The target was a TNT domain-containing protein from Segniliparus, possibly represented here by just one of its domains.

Target sequence: MTEPVAQLNSIPAGEEFDHFGPETGRWLYPKGVSFASRSLPPESLVEPYQTYTATGEPFLPGWGLEESRAVPWFGQPGGGVQYLIVAPPGELPCVESLVLMGVLEPGSWK

Starting nanobody (VHH), numbered sequentially along the chain: QVQLQESGGGLVQPGGSLRLSCAASGLTSSKYYMSWYRQAPGKERELVATTDNVVGSTQYADSVKGRFTISRDNAKNTVSLQMNSLKPEDTAVYYCNLGTWEDGDQYQYWGQGTQVTVSS

Co-folded model of the target and the binder:
């Protein structure tokens, strides 16, 4: 049995996340969590960085976020909260899908 | 495609030892970690031990340091957890977890679990 995960029907409006890399990625982090706690490879630091704000719009059926803690990896200590985007079979469980669905709104880009 | 097979669980008395094994098949990624988690009834799953093939590091939960040892056999894509000085609080289902890095993203795989029971 996998770790119990809180799958939410929606994310409270105003909750903030961020992501390093292309919007085809499947992982979100609480905005501003330290890089070392994410257990990402160092080259992620030169990838696009974007923030997202939850709109409060409900997920479509079968979509959601699975919460976990990053495992130590890539020489990083990990331990930070992370969210895996989940979707029904045949769908693309990525950041772009949540933006197109209106669940997330991109923040100011820099 | 990637499949994990755990083995080695069972019933043991306090102070005893067990060795868990997890074999990965279908693994093609060059960057990965293998971990053991455990979950007791009514409790949250916790990370017990982890090792990776990128920097070769190992990490342990504080509750098992000095008693458990994780090891990896790269030729067989197998990770083992040697559990010594077992205590009743180590009773749980133990799960093998594999994380891979592919195409700029992380993929995770889980075994079905193996029961460890430490009881008089």

All structures and binding outcomes below were computed from models of the complex, and none was measured.

## Mutant 1

For Y32->M and Y33->M in CDR1, with W101->M in CDR3, much weaker binding was computed. In the starting design, Y32 had grazed target W73, Y33 had rested against target V71 and W73, and W101 had covered target L40, P41, W73 and F74. The mutant could not be placed reliably. Flexible methionines may have been poor replacements for broad rings on this hydrophobic patch, though no single substitution could be blamed.

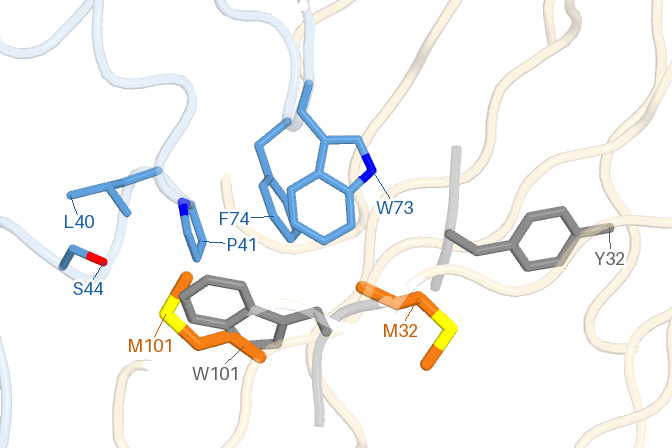
W101->M and Y32->M near target L40, P41, W73 and F74, with old side chains in gray, new ones in orange and target residues in blue. In every panel, a dashed line is a polar contact in that particular model; a bond that most other predictions lack is treated as absent in the text.

## Mutant 2

Once Y32->F was in the sequence, predicted affinity was higher. Phenylalanine kept the ring, shed the hydroxyl and touched target W73 as lightly as tyrosine had. Framework W110 lost its contact with target T2, so the contacts did not explain the gain. This mutant became the working design.

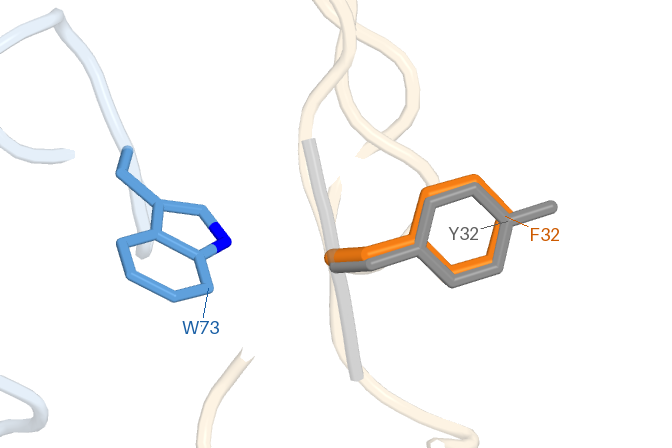
Y32->F beside target W73.

## Mutant 3

Per the model, binding after N97->Q, G99->P and D105->N, all in CDR3, moved sharply downward from the working design. N97 and G99 had brushed target V71 and W73, respectively, while D105 had hydrogen-bonded to the backbone of target R26. No dependable binding mode emerged. Proline may have distorted the loop, or the loss of negative charge beside an arginine may have mattered.

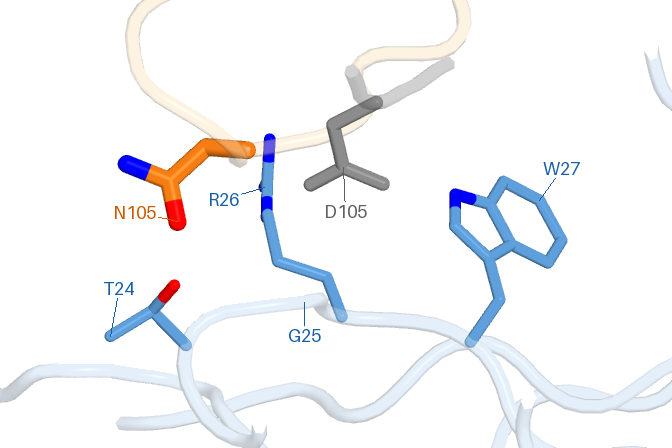
D105->N, overlaid on the earlier design's pose, with target T24, G25, R26 and W27.

## Mutant 4

The combination of F32->Y, Y33->M and D105->L severely compromised predicted affinity, leaving the binder's position uncertain. Tyrosine at 32 merely restored the starting residue near target W73, so the other two substitutions were likelier causes. Methionine removed the ring lying against target V71 and W73, and leucine's side chain could not hydrogen-bond to the target R26 backbone.

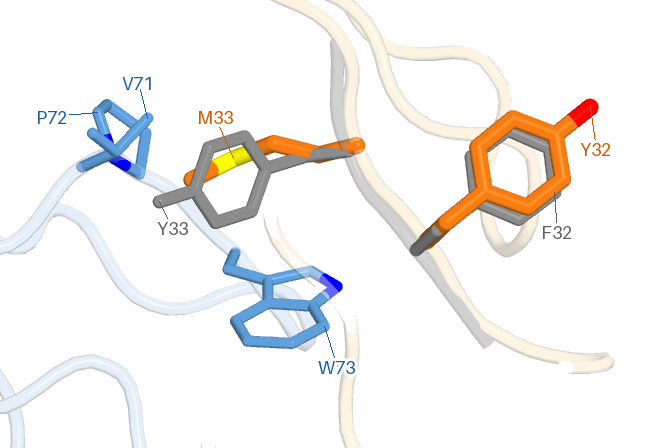
Y33->M and F32->Y, overlaid on the earlier design's pose, near target V71, P72 and W73.

## Mutant 5

The predicted binding call for F32->D, S35->F and T50->S was a large loss. F32 and S35 in CDR1 had skimmed target W73 and V71, respectively, and T50 in CDR2 had sat against target V71 and P72. The model found no convincing arrangement for the mutant. A new charge, a bulky ring and a missing methyl group could each have disturbed the fit around this nonpolar target loop.

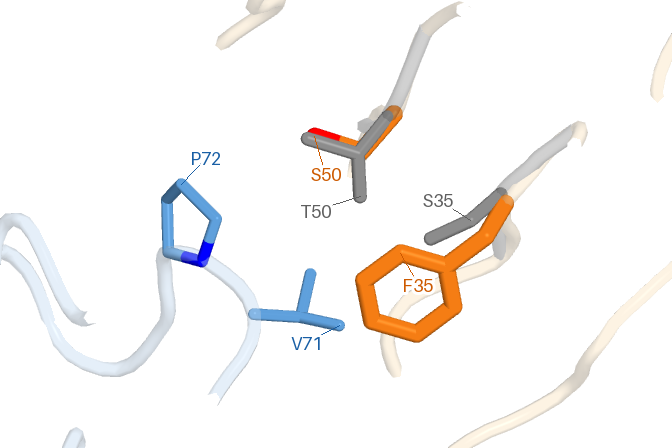
S35->F and T50->S, overlaid on the earlier design's pose, beside target V71 and P72.

## Mutant 6

Computed binding for F32->L, T50->G and V54->L was far weaker. L32 still grazed target W73, and L54 in CDR2 still met target F74, but glycine at 50 had no side chain to hold target V71 and P72. Binder Q108 also left target W27. Binder K31 gained a salt bridge to target E43 and binder Y33 reached target P72, without compensating. The gap at 50 was a plausible cause, though it was not tested alone.

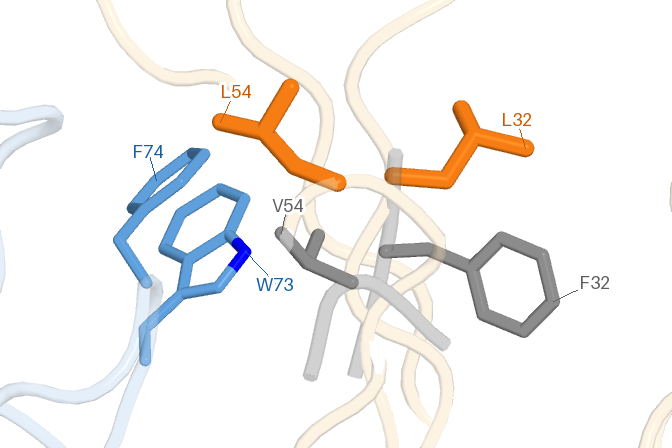
V54->L and F32->L next to target W73 and F74.

## Mutant 7

With D105->S in place, predicted affinity was lower. Aspartate's hydrogen bond to the target R26 backbone gave way to faint contacts with target G25, R26 and W27. Serine was probably too short, and lacked the charge, to do the same job. The K31 salt bridge to target E43 appeared again, and again did not rescue the mutant.

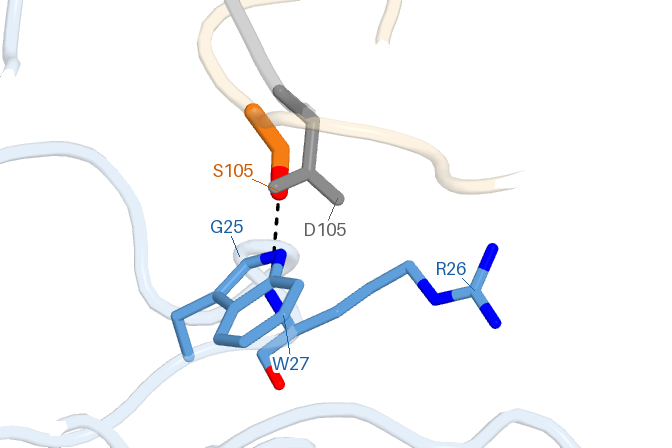
D105->S alongside target G25, R26 and W27.

## Mutant 8

After T50->I, modelled binding moved neither up nor down to any clear degree. Isoleucine lay against target V71 and P72 just as threonine had. Both are beta-branched, which suggested that a compact, partly nonpolar shape mattered more here than the hydroxyl. The working design kept T50.

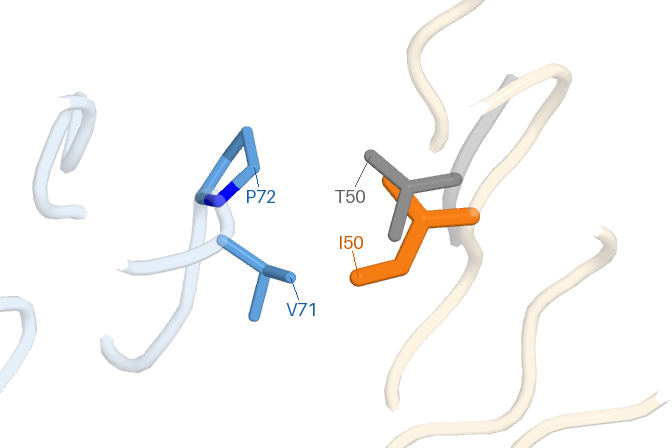
T50->I against target V71 and P72.

## Mutant 9

The K31->H substitution in CDR1 greatly reduced predicted affinity. Histidine retained lysine's contact with target F74, but the binder shifted and its T50 came away from target V71 and P72. The shorter, stiffer side chain may have needed a different seating, at a cost elsewhere in the interface.

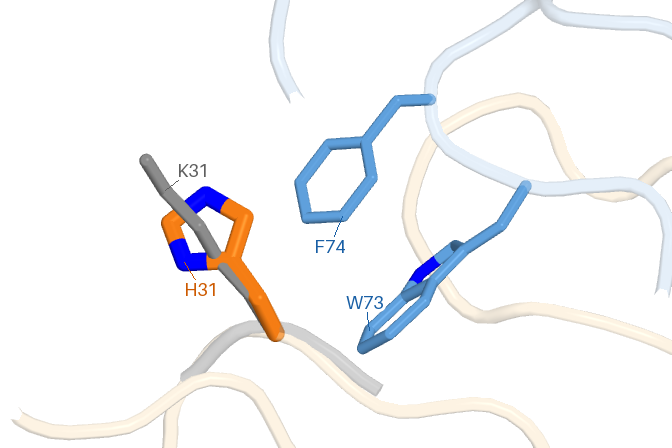
K31->H near target W73 and F74.

## Mutant 10

For F32->S, N97->W and Q106->W, the model's call was a heavy loss of binding. F32 and N97 had made only glancing contacts, with target W73 and V71 respectively. Q106 in CDR3 had nestled against target W27 and W73, with a backbone hydrogen bond to the former. No trustworthy complex was obtained. Two added tryptophans may have crowded the site, while serine may have left CDR1 less well supported.

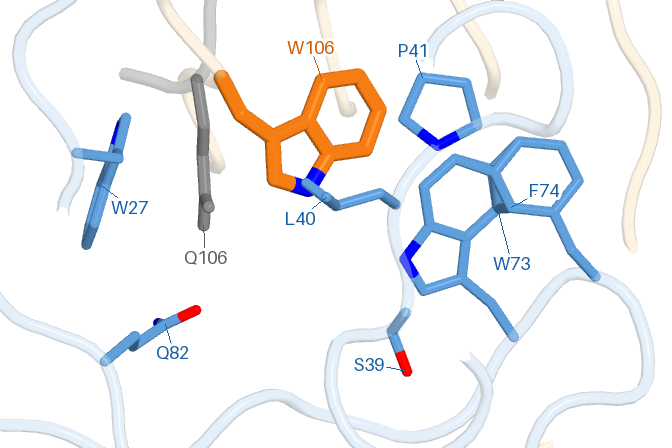
Q106->W among target residues including W27, W73 and F74.

## Mutant 11

Tighter binding was computed for V54->T, G104->Y and Q106->L. T54 kept valine's contact with target F74 and added target W73. In CDR3, G104 had made no lasting contact, whereas tyrosine reached target P22 and E47. L106 stayed against target W27 and W73, with backbone hydrogen bonds to target R26 and W27, and binder K31 formed its salt bridge to target E43.

A ring that widened the interface and a nonpolar side chain beside two tryptophans both made chemical sense, but the credit could not be divided. All three substitutions entered the working design.

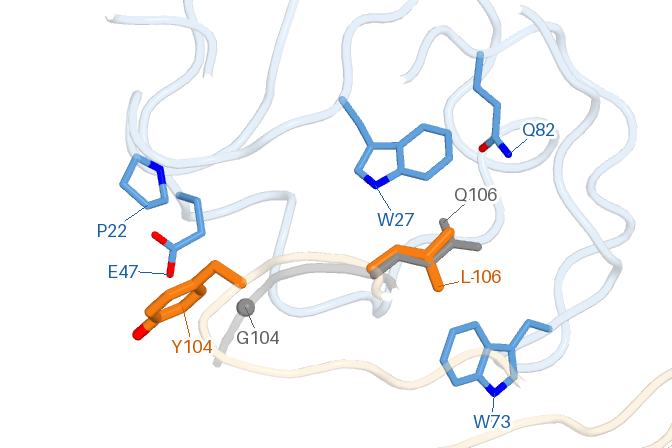
Q106->L and G104->Y with target P22, W27, E47 and W73.

## Mutant 12

Once D105->H was introduced, expected affinity was much lower. In the working design, D105 lay against target G25 and R26, engaging the arginine through both a backbone hydrogen bond and a salt bridge. With histidine, the model could not settle on a complex. Together with the milder loss for serine, this pointed to a need for a small, negatively charged side chain.

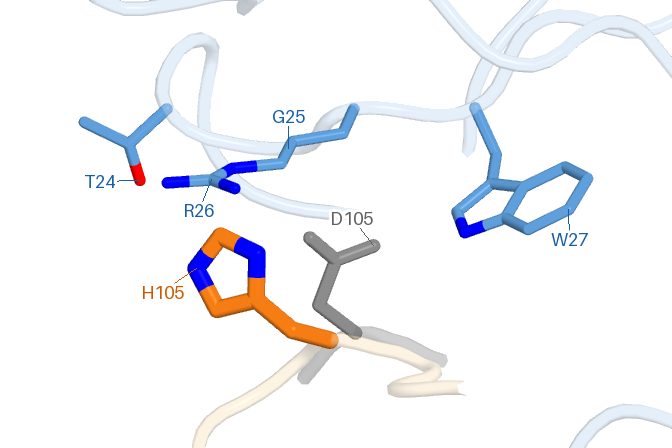
D105->H by target T24, G25, R26 and W27.

## Mutant 13

Per the model, W101->L sent binding steeply downward. Tryptophan had spanned target L40, P41, W73 and F74, and the leucine mutant had no reliable placement. Hydrophobicity alone was apparently insufficient, probably because it took a broad, flat ring to cover two separate target loops. Mutant 1, with methionine here, was consistent with that reading.

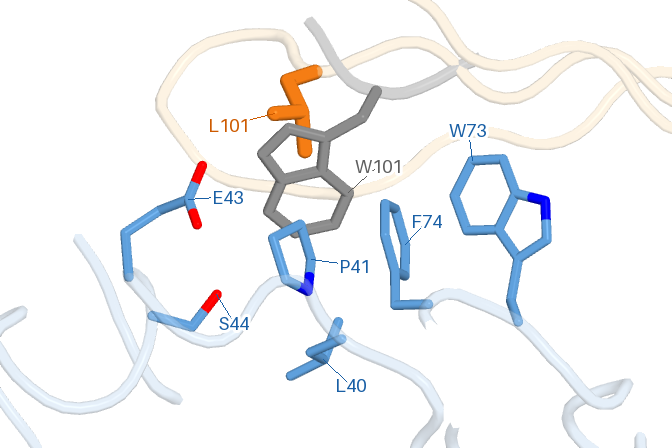
W101->L facing target L40, P41, W73 and F74.

## Mutant 14

The Y33->R substitution boosted predicted affinity. Arginine lay against target V71 and W73, as tyrosine had. The binder's framework L47 gained contact with target V71, while its K31 lost target F74. No new salt bridge accounted for the gain. Arginine's long stem and flat guanidinium group can lie along an aromatic ring, and may have allowed a better seating. R33 was carried into the working design.

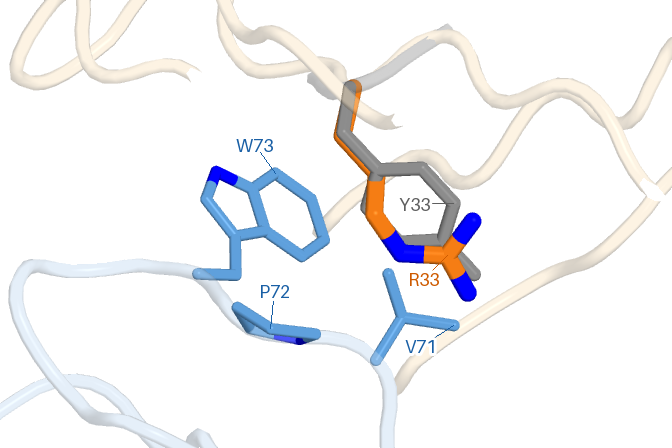
Y33->R against target V71, P72 and W73.

## Mutant 15

The predicted call for V55->Q in CDR2 was essentially no change in binding. Valine had pressed against target F74, whereas glutamine only brushed target F74 and G75. That contact therefore seemed to contribute little. The working design retained V55.

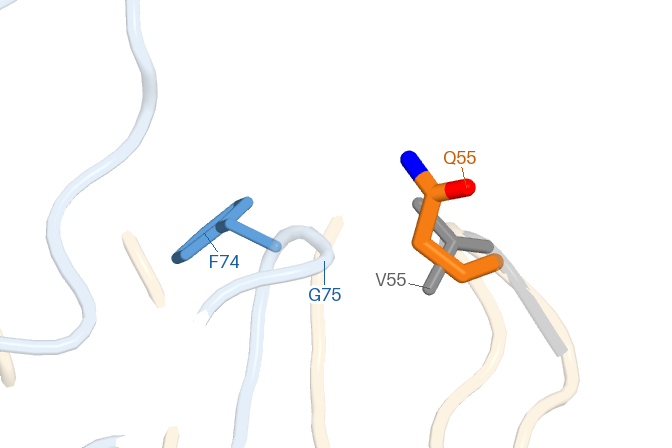
V55->Q near target F74 and G75.

## Mutant 16

Much weaker binding was computed for G99->L, Y107->F and Q108->Y in CDR3, despite several new contacts. L99 and Y108 turned slight touches on target W73 and W27, respectively, into firm ones. Y108 also hydrogen-bonded to target Q82, and F107 stayed against target R26. Elsewhere, binder K31 regained target F74, and binder R33 and Y104 gained hydrogen bonds to the target P72 backbone and target E47, respectively.

However, binder L47 lost target V71, and binder T50 lost target V71 and P72. The added bulk may have levered that side of the binder away. Mutants 6 and 9 had also lost the contacts at position 50.

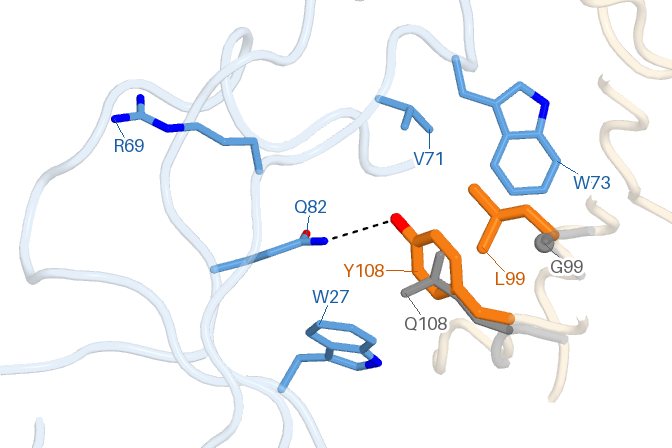
Q108->Y and G99->L with target W27, V71, W73 and Q82.

## Mutant 17

With Y107->I in the sequence, predicted affinity was lower. Isoleucine still met target R26, but binder T54 lost its close fit against target W73. An aromatic face can stack with arginine in a way a branched aliphatic chain cannot, which may explain the preference for tyrosine.

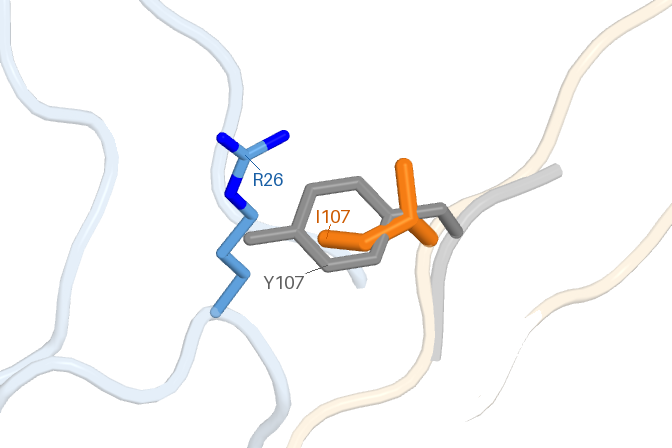
Y107->I beside target R26.

## Mutant 18

Modelled binding after S35->D moved far downward. Aspartate grazed target V71 just as serine had, but binder T54 lost both its hydrogen bond and its close contact with target W73. A negative charge beside a nonpolar residue was probably costly to accommodate and may have unsettled the neighbouring loops.

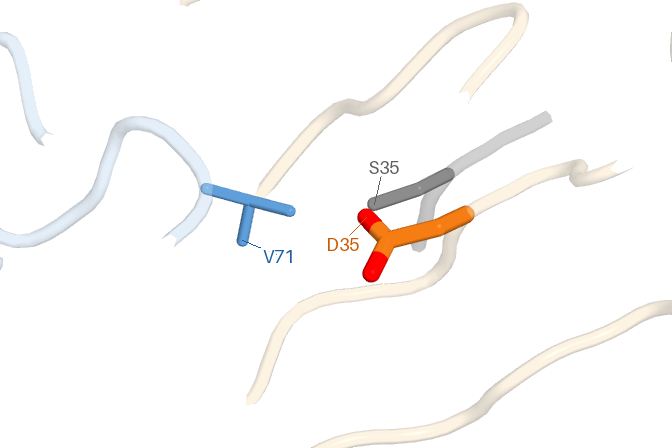
S35->D next to target V71.

## The overall best design

Mutant 14 was the best design, carrying Y32->F, Y33->R, V54->T, G104->Y and Q106->L. Its interface was modelled with confidence, and it was predicted to bind far better than the starting nanobody.

Final sequence: QVQLQESGGGLVQPGGSLRLSCAASGLTSSKFRMSWYRQAPGKERELVATTDNTVGSTQYADSVKGRFTISRDNAKNTVSLQMNSLKPEDTAVYYCNLGTWEDYDLYQYWGQGTQVTVSS

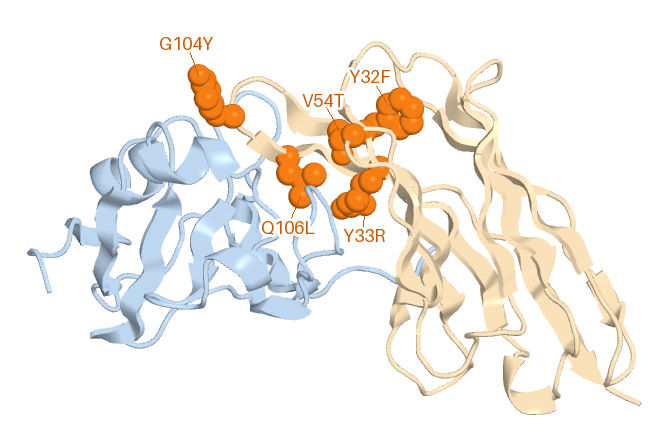
The whole final complex, with the target in pale blue, the binder in pale orange and side chains that differ from the start as orange spheres.

## What the predictions favored

The predictions favored thorough coverage of the target's V71 to F74 loop. On the binder, that meant tryptophan at 101 to bridge target F74 with L40 and P41, arginine over tyrosine at 33 against target V71 and W73, and threonine or isoleucine at 50 against target V71 and P72. Binder L47, D52, T54 and Q59 completed the cover. Phenylalanine was preferred to tyrosine at 32, while 55 tolerated a polar residue.

Around target R26 and W27, the predictions favored aspartate at binder 105 for its salt bridge and hydrogen bond, and tyrosine over isoleucine at 107. Binder L106 against target W27 and W73, and Y104 against target P22 and E47, were favored as a set with T54.

The substitutions to avoid were those that shrank W101, replaced D105, or put aspartate at 35 or histidine at 31. Every mutant that lost the contacts between binder position 50 and target V71 and P72 was predicted to bind far worse, even when it gained contacts elsewhere.